# Binder notebook: two helices on an arginine-rich phosphodiesterase

## The surface under the binder

The binder covers a face of RNA 2',3'-cyclic phosphodiesterase from Alphaproteobacteria that mixes strands and loops, with many arginines set around a patch of aromatic and aliphatic side chains. The binder is a 71-residue minibinder, and two of its helices make almost all the contacts.

Target sequence: MRLFVALPLPAPVVETLTGLTGGIPGARWVPPENLHLTLAFIGEVDGGAAAELAEALEGVRSPPFTLHLQGIGTFDRGRSPRALWIAAPREAALVQLQGRVISAIEAAGLEPERRRFTPHVTLARLKHPDPARLGRFIQAHNLIQTPPFTVDEFCLFSSHLRPDGPSYRREAEYPFG

Starting binder sequence: QSKSSEASEKYDELDEALDEVEEIYDEMMEAAKAAGDPELMRIIKKLYNLLIYEADELFDELDFLLMSENQ

The target's positive charge comes from Arg2, Arg28, Arg77, Arg79, Arg82, Arg115, Arg116, Arg125 and Lys127. Its greasy patch includes Phe41, Phe75, Phe117 and Leu161. In the starting design, helix 1 of the binder offers acids to this surface: Asp12 pairs with the target's Arg79, Asp15 with Arg82 and Glu22 with Lys127. Helix 2 of the binder adds more acids, among them Asp56, Glu57, Asp60 and Asp63, and sets Phe64 and Met67 against the greasy patch.

Everything here, structures and outcomes alike, is computed; nothing has been measured at the bench. Each round changes the current lead, which at first is the starting design.

## Asp56, Asp63 and the start of helix 1

Round 1. The binder is altered by Asp56 to Tyr, in helix 2. Its predicted grip on the target is kept about as it was, so the lead stays. Asp56 forms salt bridges with the target's Arg28 and Arg125. Tyr56 gives those up but lies against both arginines. An aromatic ring can rest favorably on an arginine side chain, which may offset the lost charge pairing.

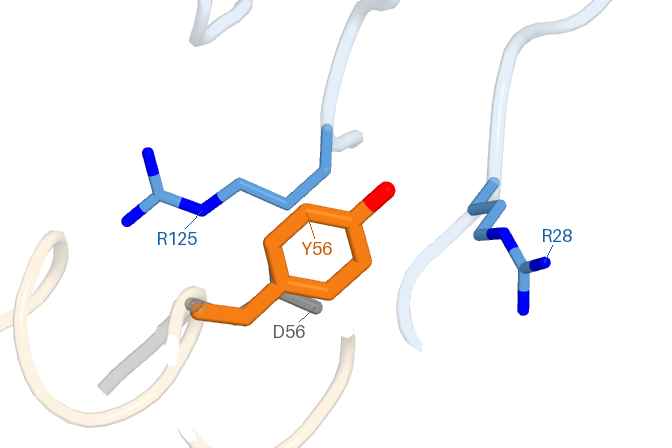
Asp56 to Tyr in close-up, with the old side chain in gray, the new one in orange and the target's Arg28 and Arg125 in blue. Dashes in these pictures mark polar contacts in a single prediction; the description keeps to bonds found in a majority of the models.

Round 2. Lys3 to Arg, in helix 1, and Phe59 to Val, in helix 2, are evaluated together for their effect on binding to the target, and the predicted call is strongly unfavorable. The lead stays. In the lead, Lys3 only grazes the target's Glu113 and Arg115, while Phe59 lies against Arg82. The model does not settle on a placement for the double variant, so there are no new contacts to explain the drop. Valine is smaller than phenylalanine and has no ring, a possible reason, but this round cannot separate the two changes.

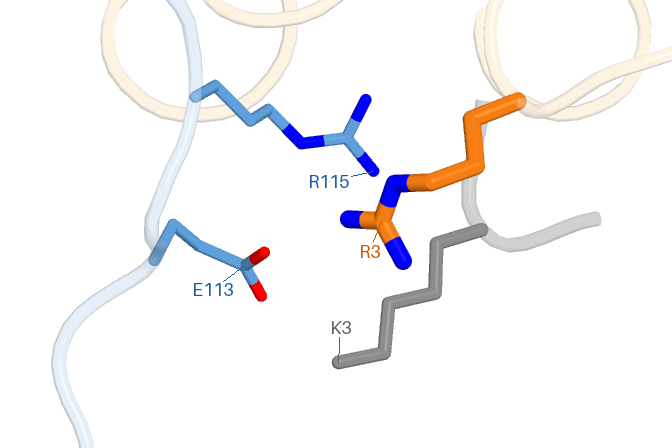
Lys3 to Arg, laid onto the earlier design's pose, beside the target's Glu113 and Arg115.

Round 3. Our model suggests that Tyr48 to Gln with Asp63 to Trp, both in helix 2, badly hinders recognition of the target. The lead is unchanged. Tyr48 has only a marginal contact with the target's Lys127. Asp63 does more, touching Phe75 and forming a salt bridge with Arg77. Tryptophan cannot supply that negative charge, which may matter here. The variant's placement is again uncertain, though, and the pair leaves the blame unassigned.

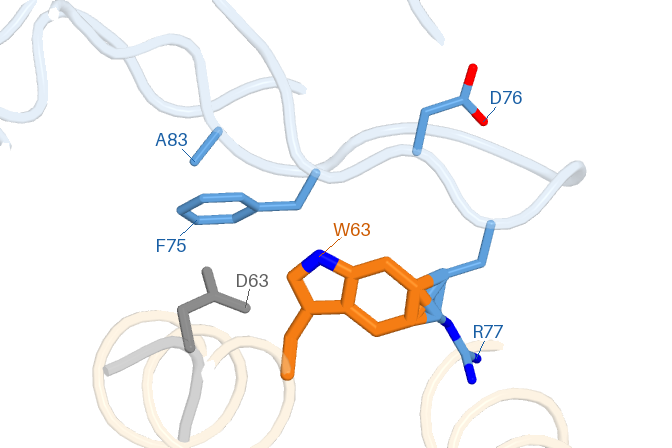
Asp63 to Trp, with the target's Phe75, Asp76, Arg77 and Ala83.

Round 4. The binder is altered by Lys3 to Arg alone. Its grip on the target is predicted to be about the same, and the lead stays. Arg3 now rests on the target's Glu113 and forms a salt bridge with it, where Lys3 had little contact. Both side chains are positive, so the change in character is small. This round also sheds light on Round 2: since Lys3 to Arg is harmless alone, suspicion there shifts to Phe59 to Val, or to the combination.

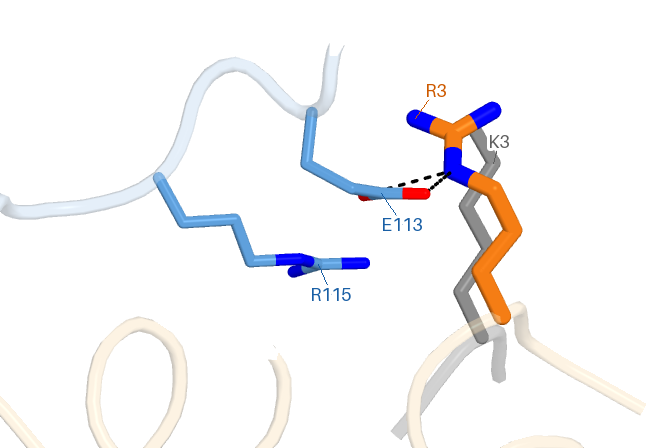
Lys3 to Arg on its own, near the target's Glu113 and Arg115.

## From Arg2 to Phe41

Round 5. Glu57 to Phe, in helix 2, is evaluated for its effect on binding to the target, and the predicted call is neutral. The lead stays. Glu57 holds the target's Arg2 through a salt bridge and hydrogen-bonds to Ser159. Phe57 loses both polar links but lies against Arg2, Phe41 and Ser159. The added contact with greasy Phe41 may make up for the missing charge.

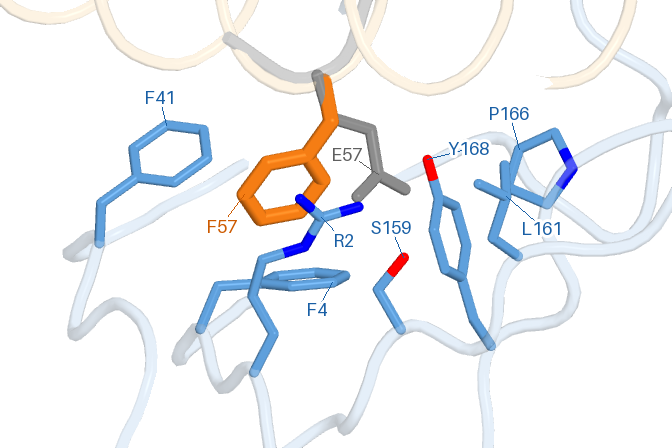
Glu57 to Phe, with the target's Arg2, Phe4, Phe41, Ser159, Leu161, Pro166 and Tyr168.

Round 6. Our model suggests that Tyr48 to Phe does not noticeably affect recognition of the target. The lead stays. This helix 2 residue sits at the margin, where the tyrosine has slight contact with the target's Lys127 and the phenylalanine has none that lasts. With so little contact to lose, removing one hydroxyl would be expected to change little.

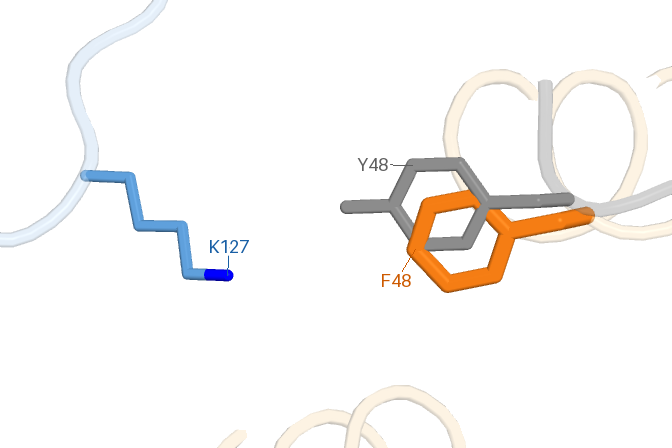
Tyr48 to Phe, beside the target's Lys127.

Round 7. The binder is altered by Phe64 to Leu, in helix 2. Its grip on the target is predicted to be loosened, and the lead stays. Phe64 sits over the greasy patch, touching the target's Thr38, Phe41 and Phe117. Leu64 keeps Phe41 and reaches His120, but loses Thr38 and Phe117. Elsewhere the binder's Asn49 gains a hydrogen bond to the backbone of Pro163, which evidently does not compensate. Leucine is smaller and has no ring, so it probably fills this site less well.

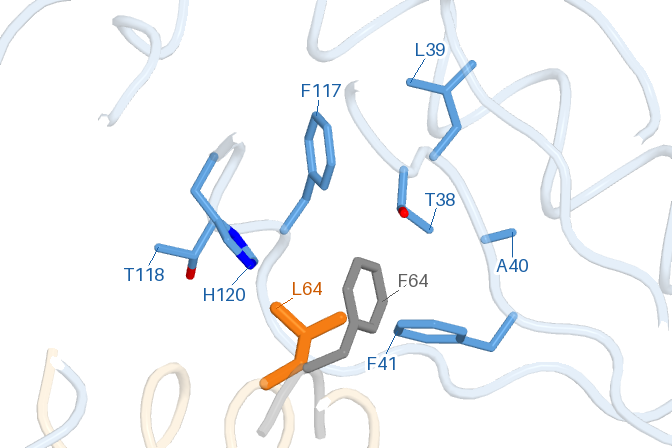
Phe64 to Leu, with the target's Thr38, Leu39, Ala40, Phe41, Phe117, Thr118 and His120.

Round 8. Asp60 to Gln, in helix 2, is evaluated for its effect on binding to the target, and the predicted call is neutral. The lead stays. Asp60 touches the target's Phe41 and forms a salt bridge with Arg125. Gln60 keeps Phe41 but trades the salt bridge for hydrogen bonds to His36 and Tyr168. One set of polar contacts seems to stand in for the other. In the same model, the binder's Tyr11 and Asp12 move from the target's Arg79 to Arg77.

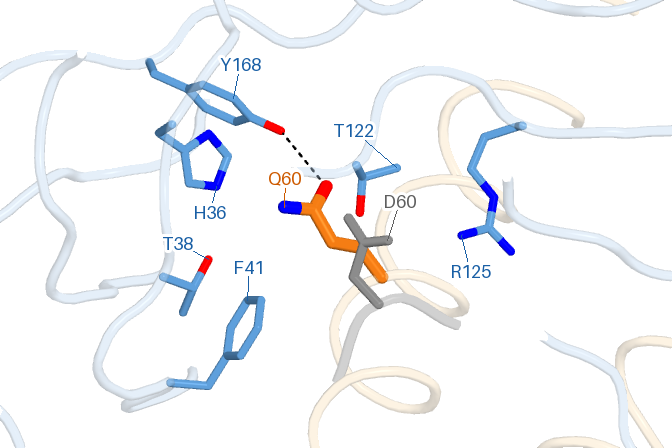
Asp60 to Gln, with the target's His36, Thr38, Phe41, Thr122, Arg125 and Tyr168.

Round 9. Our model suggests that Phe64 to Leu with Gln71 to Phe, the latter in the loop after helix 2, hinders recognition of the target. The lead stays. Leu64 now touches only the target's His120. Phe71 still lies against Arg116 but gives up the hydrogen bond that Gln71 made there. Phe64 to Leu is already unfavorable alone, so it may account for this result too. The second change shows no sign of a rescue, and its own effect remains unknown.

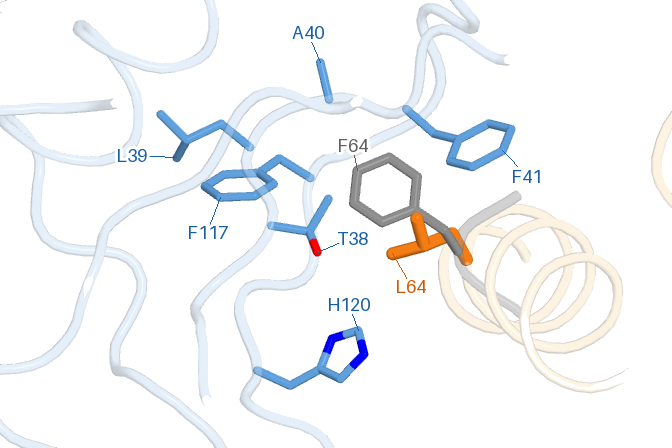
Phe64 to Leu in the double variant, with the target's Thr38, Leu39, Ala40, Phe41, Phe117 and His120.

## Between Arg125 and Arg77

Round 10. The binder is altered by Asp56 to Lys and Met67 to Tyr, both in helix 2. Its grip on the target is predicted to be greatly loosened, and the lead stays. Asp56 pairs with the target's Arg28 and Arg125, and Met67 lies against Phe75, Thr118 and His120. The model finds no dependable placement for the variant. A lysine would bring positive charge towards two arginines, a likely source of trouble, but the effect of Met67 to Tyr cannot be told apart from it.

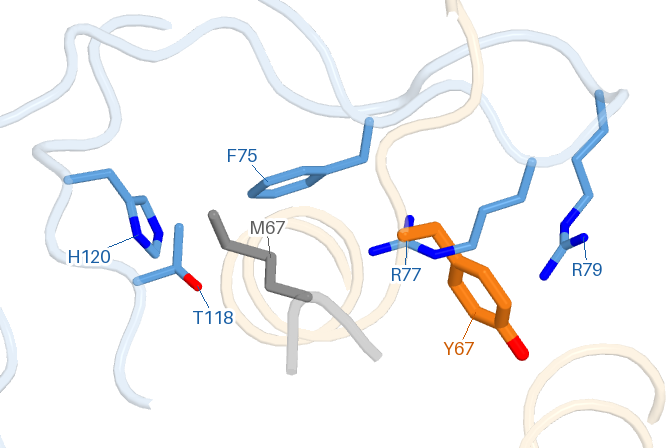
Met67 to Tyr, laid onto the earlier design's pose, with the target's Phe75, Arg77, Arg79, Thr118 and His120.

Round 11. Lys3 to Glu, in helix 1, and Leu58 to Arg, in helix 2, are evaluated together for their effect on binding to the target, and the predicted call is neutral. The lead stays. Glu3 forms a salt bridge with the target's Arg115 but sits near Glu113, which shares its charge. Arg58 likewise comes close to the target's Arg2, positive beside positive. These attractions and repulsions may roughly cancel, though the pair does not show what either change does alone.

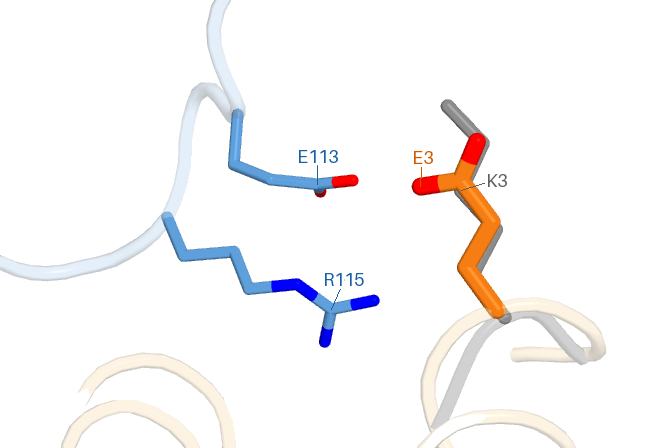
Lys3 to Glu, between the target's Glu113 and Arg115.

Round 12. Our model suggests that Asp63 to Glu, in helix 2, enhances recognition of the target. The change is carried forward, and the variant becomes the current lead. Asp63 touches the target's Phe75 and pairs with Arg77. Glu63 keeps Phe75 but pairs with Arg125 instead, while the binder's Asp12 takes over Arg77, leaving Arg79. A similar shift of Asp12 came with no gain in Rounds 1 and 8, so it is not enough by itself. Glutamate has the same charge on a longer side chain, which may suit this spot better.

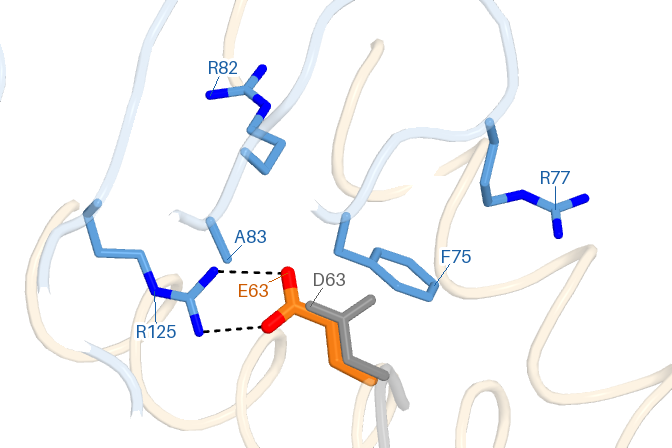
Asp63 to Glu, with the target's Phe75, Arg77, Arg82, Ala83 and Arg125.

## Around Phe41, Leu161 and Phe75

Round 13. The binder, now carrying Glu63, is altered by Phe64 to Val and Leu65 to Phe in helix 2. Its grip on the target is predicted to be loosened, and the lead stays. In this lead Phe64 touches the target's Thr38, Leu39, Ala40, Phe41 and Phe117; Val64 keeps only Phe41. Phe65 adds Arg115 to the Glu113 contact that Leu65 already had. The small valine probably leaves the greasy patch poorly covered, as leucine seemed to, but the two changes are not separated.

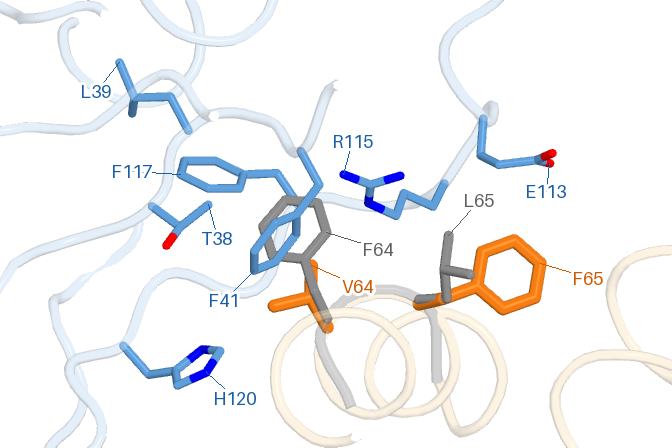
Phe64 to Val and Leu65 to Phe, with the target's Thr38, Leu39, Phe41, Glu113, Arg115, Phe117 and His120.

Round 14. Glu57 to Tyr and Phe64 to Trp, both in helix 2, are evaluated together for their effect on binding to the target, and the predicted call is unfavorable. The lead stays. Tyr57 touches the target's Arg2 and Phe41 but loses the salt bridge to Arg2 and the hydrogen bond to Ser159. Trp64 drops Leu39 and Phe117, and the binder's Glu61 loses its own salt bridge to Arg2. Tryptophan may be too bulky for site 64, but Tyr57 could share the cost.

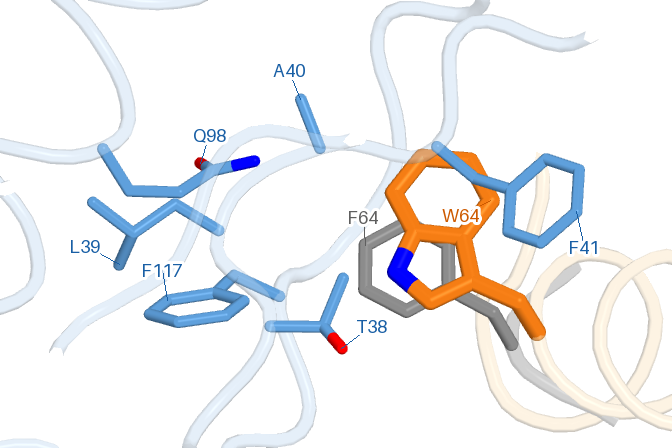
Phe64 to Trp, with the target's Thr38, Leu39, Ala40, Phe41, Gln98 and Phe117.

Round 15. Our model suggests that Leu18 to Ala, in helix 1, with Glu54 to Tyr, in helix 2, enhances recognition of the target. Both changes are carried forward, and the variant becomes the current lead. Leu18 lies against the target's Arg82, and Ala18 hardly reaches it. Tyr54 stays on Leu161, as Glu54 did, and an aromatic ring is a more natural partner for leucine than a charged group. The binder's Asn70 also gains hydrogen bonds to the backbone of Thr74 and Asp76. Which change brings the benefit is not resolved.

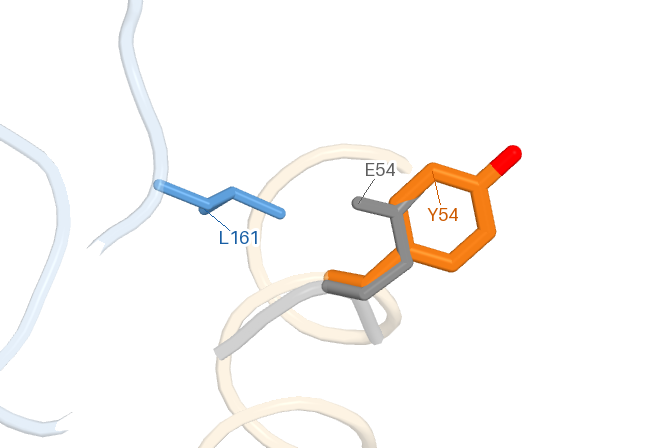
Glu54 to Tyr, beside the target's Leu161.

Round 16. The binder is altered by Leu66 to Arg, in helix 2. Its grip on the target is predicted to be greatly loosened, and the lead stays. Leu66 rests on the target's Phe75. Arg66 instead lies along Arg77, bringing two positive charges together, and this repulsion is a likely cause. Nearby contacts go as well: the binder's Ser8 loses its hydrogen bond to Arg77, and Tyr11 leaves Phe75.

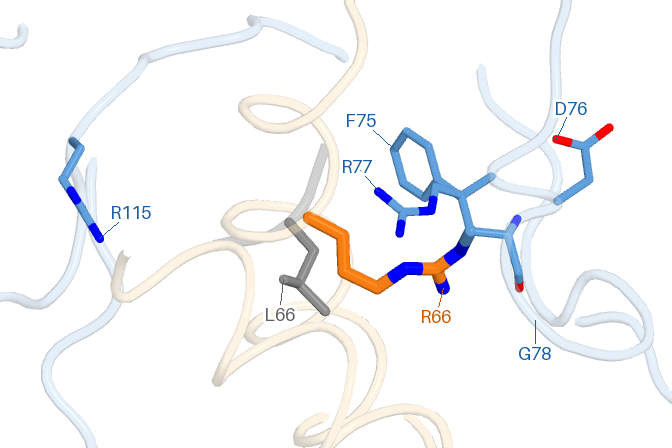
Leu66 to Arg, with the target's Phe75, Asp76, Arg77, Gly78 and Arg115.

## The finished complex

The overall best design is the lead from Round 15. It differs from the start by Leu18 to Ala, Glu54 to Tyr and Asp63 to Glu, and is predicted to bind far better than the starting design.

Final binder sequence: QSKSSEASEKYDELDEAADEVEEIYDEMMEAAKAAGDPELMRIIKKLYNLLIYYADELFDELEFLLMSENQ

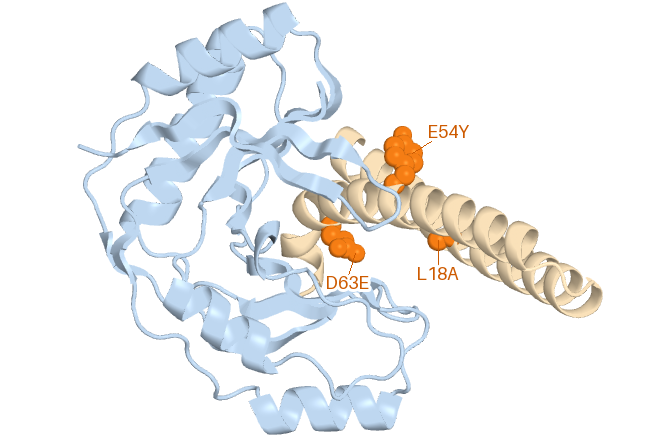
The whole final complex, with the target in pale blue, the binder in pale orange and the side chains that differ from the start as orange spheres.

## What this target wants from a binder

The predictions favor acids facing the target's arginines and a well-filled greasy center. In the final model, the binder's Asp12 pairs with Arg77, Asp15 with Arg79 and Arg82, Glu57 and Glu61 with Arg2, and Asp60 and Glu63 with Arg125. Most of the helix 1 acids were never varied, so their value is read from contacts alone.

Site 63 favors glutamate over aspartate. Other acidic sites are more forgiving: tyrosine at 56, phenylalanine at 57 and glutamine at 60 each came out neutral, having found other contacts. Positive charge looks riskier. Arginine at 66 is costly by itself, and lysine at 56 belonged to a pair that did badly.

Site 64 carries the greasy center and favors phenylalanine. Leucine is worse alone, while valine and tryptophan were worse in pairs. Site 66 favors leucine against Phe75. Keeping Phe59 and Met67 is the cautious choice, since the pairs that replaced them fared much worse. Alanine at 18 and tyrosine at 54 are best kept together, because their benefit was seen only jointly.

At the edge, sites 3 and 48 tolerate conservative swaps, so they offer little to gain. The changes to avoid are those that shrink the side chain at 64 or set new positive charge beside the target's arginines.